Editing a minibinder against a YokE-like PH domain

A phenylalanine in a hydrophobic loop stands out at the binding site on this target, the YokE-like PH domain-containing protein from an unclassified Ruminococcus. A strand and a helix of the 68-residue starting minibinder both rest against it. All structures and outcomes here are computed predictions, not measurements.

Target sequence: MNRAYLDSLPEVRNKYGFQLKDDEKVVFTCKLAVFGTSQGAMLGGDNTVFALTNQRIMANNGRGIWCVSISDEDIAGYSLVNKGKFIFKERYALVMLKDLLAYGEDGELTLDGFRFYFSKRNEAAFDAIMQQVMQ

Starting binder: MKTHYMVANNISDEEAEEILGILKRKLPGAEIRMRADEGTSHTFYFISDSSPEEIERLKDEVSAELLS

This is the structural model for those sequences.
């Protein structure tokens, strides 16, 4: 994954106040329409805030912070998905993970990826960055 | 049980209410919520222990009923 490209991007304001690591900068941030697992279970609604940094993908669903390091060790793949038929056609950004993540009250649930539903403009902006990162 | 969602695009508010009615018939006893999103998009939320495959079948059933 092309981390040098992320480092080259201009910093944007950390509008939603994500806690950043040393040498970490926000390069894209917005609200999501929906935040879900790869299998379509909901993790958050339209109160979910999102940031892409030069190191991580981050989401805050109002109850907790979800982070994924932008690395070959953690990310298995990225794509824009168009799926469904008729009125249930949908688009989302899909980030698949190399390992299962445990979640839920007692760690009883697992996920292997995230769906990020953006507005059309925000999707295009995020995808443009990720296409360069995933080269 | 998990919270599931369906996003329906290019529908009127009247069509969204019709979909809500269909979902209530197909998921009796479920609390089903609807939110109007940006544009002509609507999101339907419900708690269910359905599998992903069952959710896809439900979408097909709703679509078929709406068109009939």
């Amino acid at each position: 994954m092309n981390r040098a490209y992320l480092d080259s991007l201009p910093e944007v304001r950390n509008k939603y106040g994500f806690q950043l690591k040393d040498d970490e900068k926000v390069v894209f941030t917005c609200k999501l329409a929906v935040f879900g697992t790869s299998q379509g279970a909901m993790l958050g609604g339209d109160n979910t805030v999102f940031a892409l940094t030069n190191q991580r993908i981050m989401a805050n669903n109002g109850r907790g912070i979800w982070c994924v390091s932008i690395s070959d060790e953690d990310i298995a793949g990225y794509s824009l998905v168009n799926k469904g038929k008729f009125i249930f056609k949908e688009r989302y950004a899909l980030v698949m993970l190399k390992d299962l993540l445990a979640y839920g009250e007692d760690g009883e649930l697992t996920l292997d990826g995230f769906r990020f539903y953006f507005s059309k403009r925000n999707e295009a902006a995020f995808d443009a960055i990720m296409q360069q990162v995933m080269q | 049980m998990k919270t599931h969602y369906m996003v329906a695009n290019n529908i009127s508010d009247e069509e969204a209410e019709e979909i809500l009615g269909i979902l209530k018939r197909k998921l009796p006893g479920a609390e089903i919520r609807m939110r109007a999103d940006e544009g002509t998009s609507h999101t339907f939320y419900f708690i269910s222990d359905s599998s992903p495959e069952e959710i896809e079948r439900l979408k097909d059933e709703v679509s078929a009923e709406l068109l009939s």

Each variant applies its edits to the working design, meaning the best binder so far.

Variant 1. Q: Binder Lys59 lies against that phenylalanine, target Phe88, and forms a salt bridge with target Glu90. With p.Lys59Arg, would you expect a stronger or weaker binder? A: Weaker, in the prediction. No reliable pose emerges. The charge is preserved, so arginine's bulkier tip may be the difficulty.

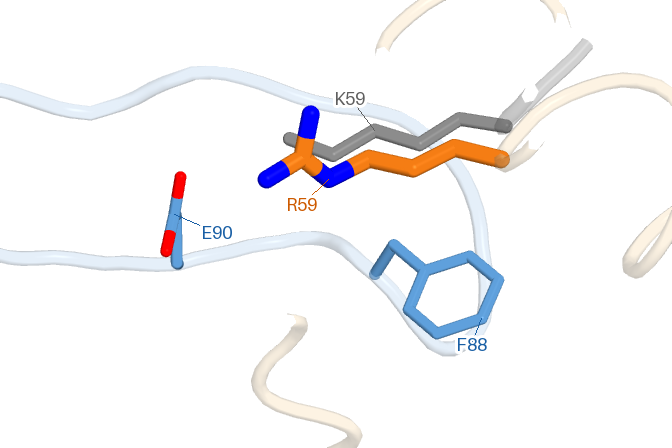
The p.Lys59Arg edit beside target Phe88 and Glu90, with the old side chain gray, the new one orange and target residues blue. Each close-up shows one of several predicted models, with close polar atoms joined by dashes; the discussion ignores those that don't recur across predictions.

Variant 2. Q: Binder Tyr5 contacts target Val34, Gly40, Ala41 and Met42 and hydrogen-bonds to Tyr117, while binder Arg35 pairs with target Asp46. Is p.Tyr5Ile + p.Arg35Asp predicted to bind better, worse or the same? A: Worse. The binder's placement becomes uncertain. Losing the ring, setting an acid near Asp46, or both could be responsible.

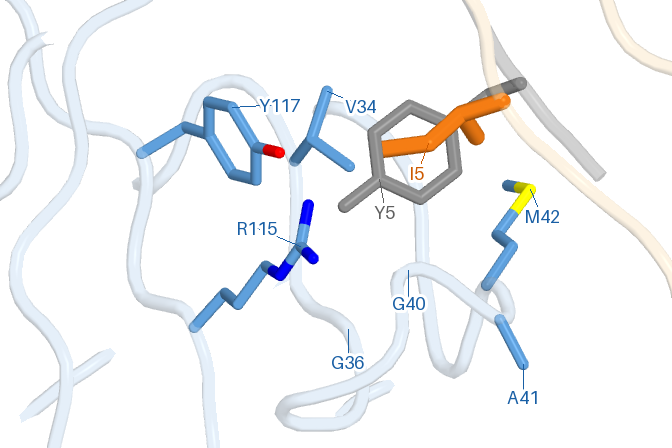
The p.Tyr5Ile edit among target Val34, Met42 and Tyr117.

Variant 3. Q: What is the predicted binding outcome of p.Tyr5Glu, which replaces only that first-strand ring lying against target Val34, Met42 and Tyr117? A: A reduction. There is no dependable pose, but a carboxylate probably suits this largely nonpolar patch poorly.

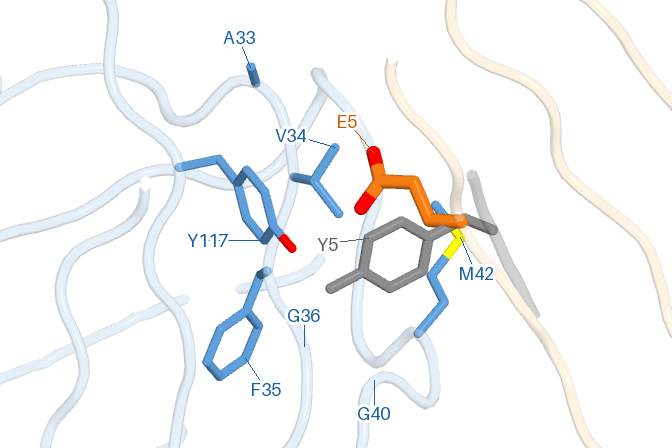
The p.Tyr5Glu variant laid onto the earlier pose, near target Val34, Met42 and Tyr117.

Variant 4. Q: Leu66, on the binder's second helix, grazes target Ile87. Would p.Leu66Phe make predicted binding stronger or weaker? A: Weaker. The complex cannot be modelled with confidence; perhaps the rigid ring fits less easily than leucine.

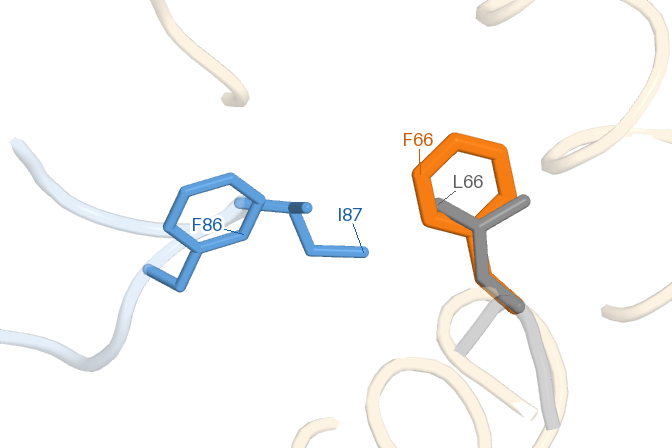
The p.Leu66Phe edit near target Phe86 and Ile87.

Variant 5. Q: Binder Met6 leans on target Phe88, while binder Leu67 has no lasting target contact. Should p.Met6Gln + p.Leu67Arg bind better, worse or the same? A: Worse, as computed. No convincing pose results. A polar amide may be a poor partner for Phe88, though the arginine could also contribute.

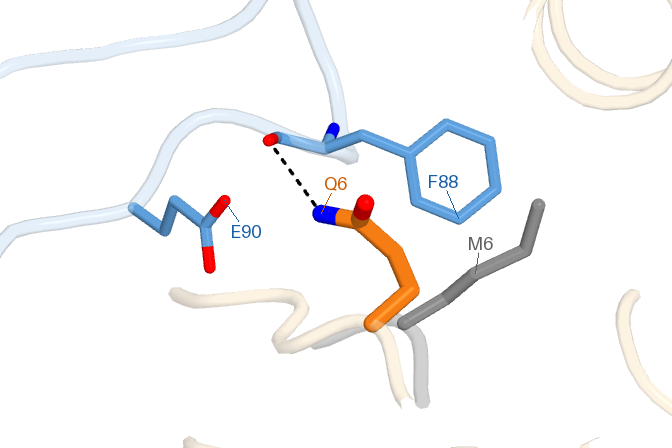
The p.Met6Gln edit beside target Phe88 and Glu90.

Variant 6. Q: Val7, on the binder's first strand, brushes target Tyr117 and the stretch from Ile87 to Glu90. What is the predicted outcome of p.Val7Ile? A: An improvement, and the edit is kept. Ile7 now rests against Tyr117, suggesting that its extra carbon fills a small gap.

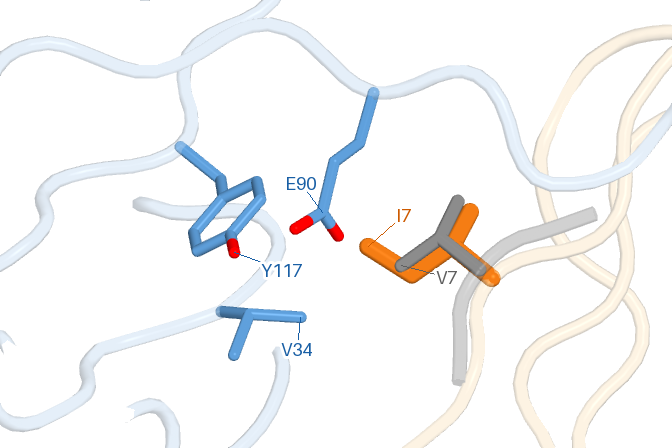
The p.Val7Ile edit with target Val34, Glu90 and Tyr117.

Variant 7. Q: Binder His4 only skims target Gly40. With p.His4Asn, would you expect a stronger or weaker binder? A: Neither; the prediction is comparable, and His4 stays. Asn4 grazes target Met42. Binder Ile7, Arg33 and Glu38 gain contacts with target Glu90, Asp46 and Arg121, respectively, while binder Lys2, Thr3 and Tyr5 lose Ala41 packing, a Met42 backbone hydrogen bond and Gly40 packing. These shifts may cancel.

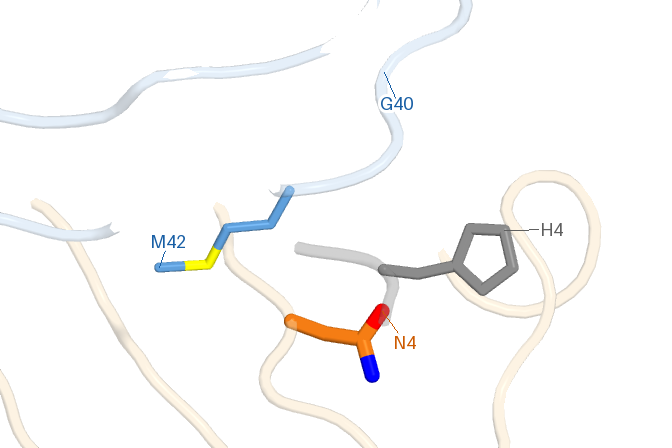
The p.His4Asn edit near target Gly40 and Met42.

Variant 8. Q: Binder Tyr5 occupies the target's Val34, Met42 and Tyr117 patch, and binder Ala8 meets target Phe88. Is p.Tyr5Arg + p.Ala8Ile predicted to be better, worse or the same? A: Far worse. No trustworthy pose remains. Charge in the nonpolar patch and crowding at Phe88 are both plausible causes.

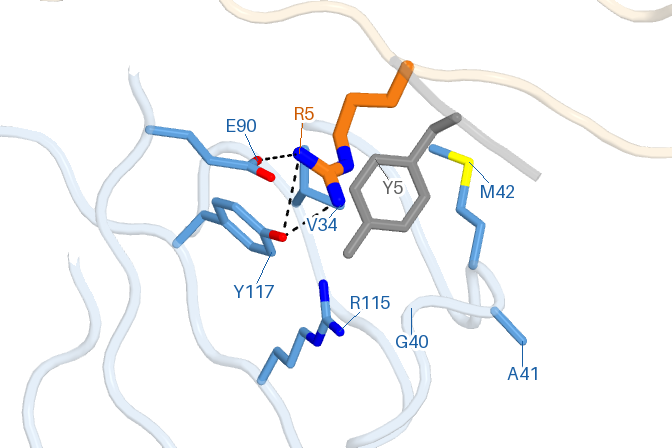
The p.Tyr5Arg edit among target Val34, Met42, Arg115 and Tyr117.

Variant 9. Q: Binder Asn9 hydrogen-bonds to the backbones of target Ile87 and Lys89. What does p.Asn9Gln do to predicted binding? A: It reduces it. Gln9 keeps the backbone pairing with Ile87 but loses the bond to Lys89, probably because the longer side chain misplaces its amide.

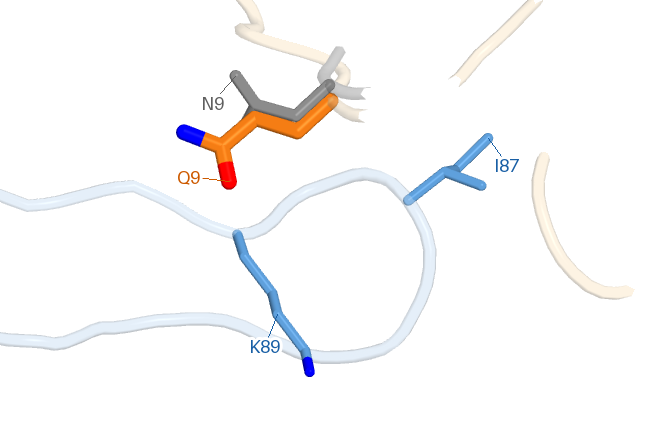
The p.Asn9Gln edit beside target Ile87 and Lys89.

Variant 10. Q: Val62, on the binder's second helix, presses against target Phe88. Would p.Val62Ile give a stronger or weaker predicted binder? A: Neither, so valine stays. Ile62 makes the same contact, and the added carbon seems merely tolerated.

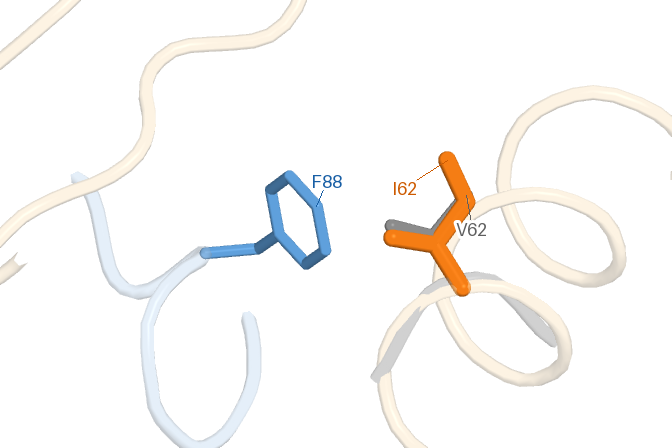
The p.Val62Ile edit beside target Phe88.

Variant 11. Q: Binder Ala8 and Val62 both contact target Phe88. Is modelled binding better, worse or the same with p.Ala8Tyr + p.Val62Ala? A: Far worse. The binder cannot be placed reliably. Tyrosine may crowd the loop while alanine withdraws support, but their effects cannot be separated.

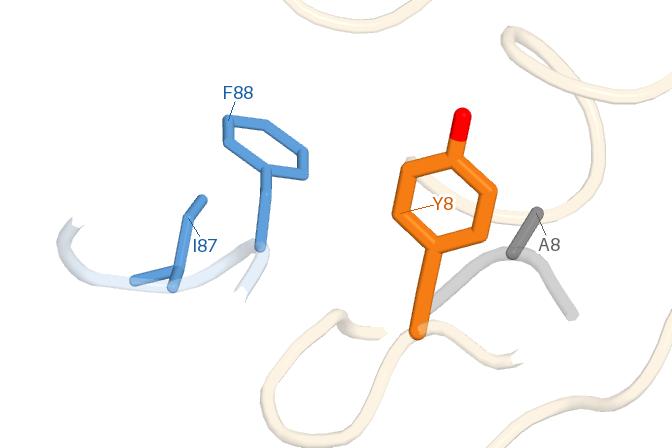
The p.Ala8Tyr edit near target Ile87 and Phe88.

Variant 12. Q: Binder loop residues Ala30 and Thr40 make no persistent target contact. What is the predicted outcome of p.Ala30Val + p.Thr40Ser? A: An improvement, and both edits join the working design. Neither new residue engages the target, so their contacts leave the gain unexplained.

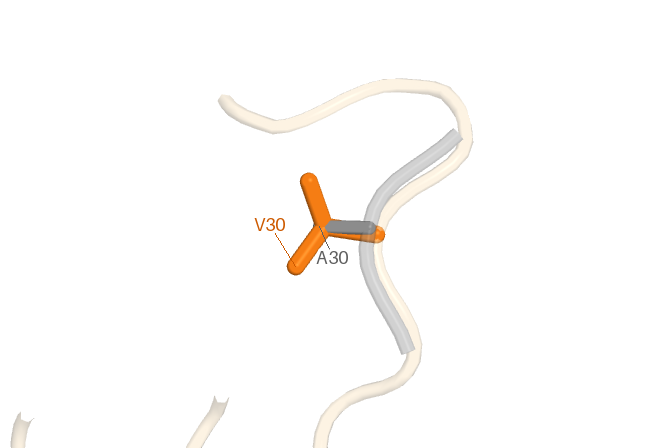
The p.Ala30Val edit, with no target residue close enough to draw.

Variant 13. Q: Asp37, on the binder's second strand, has no regular target partner. Would you expect p.Asp37Asn to strengthen or weaken binding? A: It is predicted to weaken it. Asn37 finds no partner either, but binder Arg35 loses a hydrogen bond to the target's Ala33 backbone, and binder Ser63 and Leu67 leave target Phe86. The effect appears indirect.

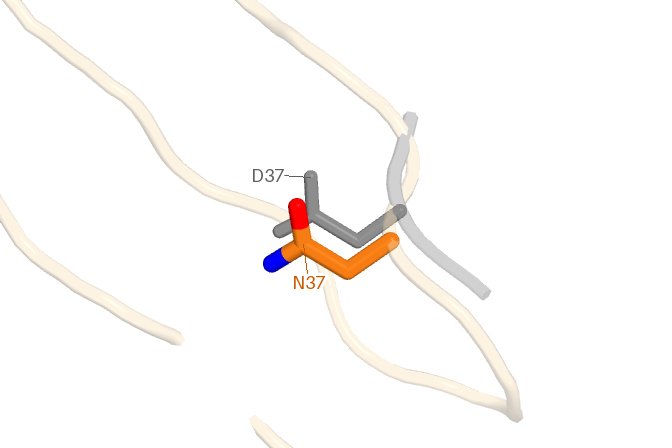
The p.Asp37Asn edit, with no target residue in drawing range.

Variant 14. Q: Binder strand residues Arg33 and His42 lack stable target contacts. Is p.Arg33Lys + p.His42Phe predicted to bind better, worse or the same? A: Better, and both are carried forward. Neither replacement settles on the target, and binder Ser63 and Leu67 lose their packing against target Phe86, so the contacts offer no explanation.

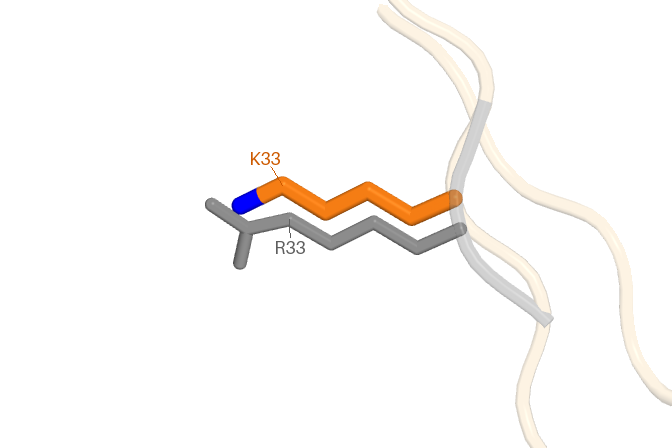
The p.Arg33Lys edit, with no target residue near enough to show.

Variant 15. Q: Binder Met1 and Leu66 lightly touch target Leu109 and Ile87, respectively. What is the predicted binding outcome of p.Met1Phe + p.Leu66Ser? A: A large reduction. Phe1 holds no contact, and Ser66 still grazes Ile87. Such small changes hardly account for the drop, though serine might undermine the helix's own packing.

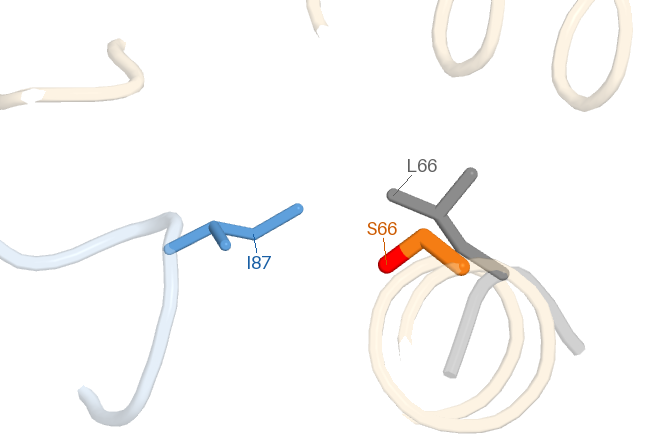
The p.Leu66Ser edit near target Ile87.

Variant 16. Q: Binder Arg35 forms a salt bridge with target Asp46 and hydrogen-bonds to the Ala33 backbone; binder Ser40 has no consistent target partner. Would p.Arg35His + p.Ser40Thr bind more strongly or weakly? A: Far more weakly, by prediction. His35 touches and hydrogen-bonds to Asp46, but the salt bridge and Ala33 bond vanish, as does binder Lys2's contact with target Ala41. Arginine's reach and charge probably matter, although Thr40, which gains no contact, may share responsibility.

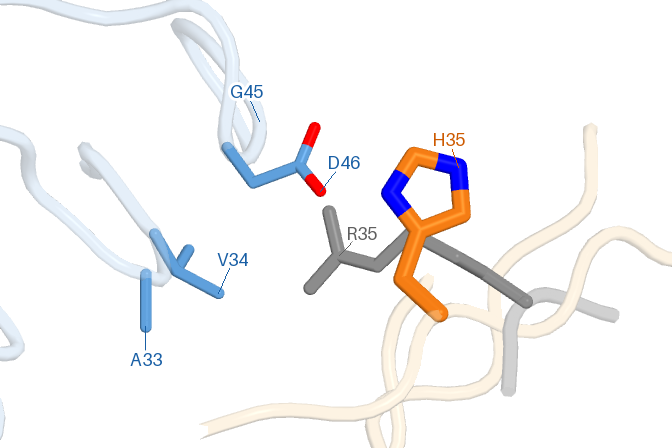
The p.Arg35His edit with target Ala33, Val34, Gly45 and Asp46.

Variant 17. Q: Binder Asn9 bonds to the target backbone at Ile87 and Lys89, while binder Lys33 is unengaged. Is p.Asn9Gln + p.Lys33Asp predicted to be better, worse or the same? A: Far worse. Gln9 retains the Ile87 pairing but trades its Lys89 hydrogen bond for packing, and Asp33 remains unengaged. Glutamine alone costs less in variant 9, hinting that the charge reversal adds harm, although the working design has since changed.

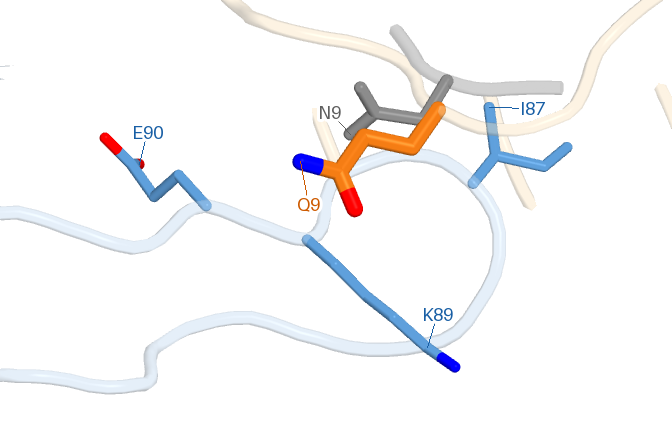
The p.Asn9Gln edit with target Ile87, Lys89 and Glu90.

Variant 18. Q: Binder His4 still skims target Gly40. What is the predicted outcome of p.His4Asn in the present working design? A: An improvement, and it is kept. Asn4 has no lasting target contact, but binder Ser63 and Leu67 return to target Phe86. Because the same edit is neutral in variant 7, its benefit seems indirect and dependent on the surrounding sequence.

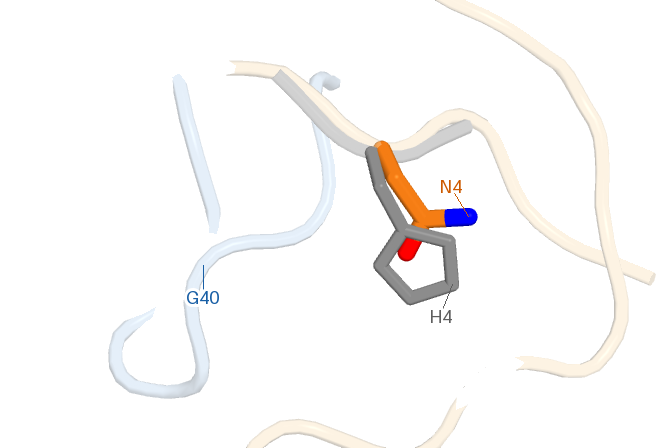
The p.His4Asn edit near target Gly40.

Variant 19. Q: Binder Ile7 rests against target Tyr117. With p.Ile7Thr, would you expect a stronger or weaker binder? A: Neither; the prediction is comparable, and Ile7 stays. Thr7 only brushes target Ile87 and Phe88. Binder Lys59 regains its salt bridge with target Glu90, perhaps offsetting the lost packing, although binder Glu56 also brings a like charge near Glu90.

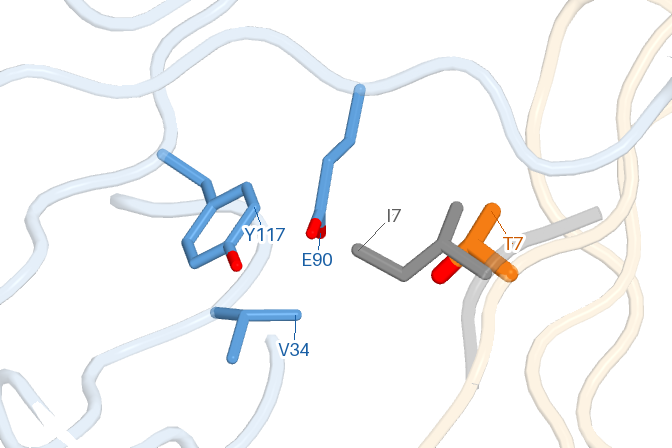
The p.Ile7Thr edit with target Val34, Glu90 and Tyr117.

The best design overall is variant 18, carrying p.His4Asn + p.Val7Ile + p.Ala30Val + p.Arg33Lys + p.Thr40Ser + p.His42Phe. It is predicted to bind far better than the start, with a confidently modelled interface.

Final binder: MKTNYMIANNISDEEAEEILGILKRKLPGVEIKMRADEGSSFTFYFISDSSPEEIERLKDEVSAELLS

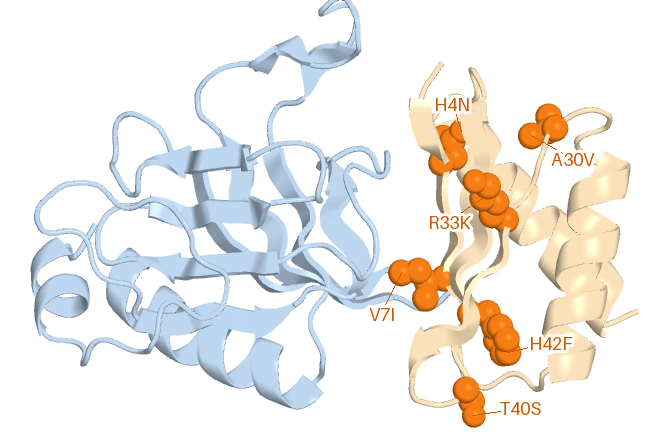
The final complex, with the target pale blue, the binder pale orange and side chains that differ from the start as orange spheres.

The predictions favor a binder whose first strand pairs with the target backbone at both ends, Thr3 with target Met42 and Asn9 with target Ile87. Along that strand, they prefer tyrosine at position 5 for the target's Val34, Met42 and Tyr117 patch, and asparagine's short amide at 9 for the Lys89 backbone. At 7, isoleucine beats valine, though threonine is comparable in a later design.

Around target Phe88, they favor nonpolar surfaces from binder Met6, a small Ala8 and valine or isoleucine at 62, with lysine over arginine at 59. Opposite target Asp46, they favor the long, positive Arg35.

The edits to avoid, on these predictions, are glutamate at binder position 5, glutamine at 9, asparagine at 37 and phenylalanine at 66. Bulk at 8, polar residues at 6 or 66 and acids at 33 or 35 are suspect too, but appear only in paired edits. Several predicted gains come from residues with no steady hold on the target, so positions outside the interface also deserve attention.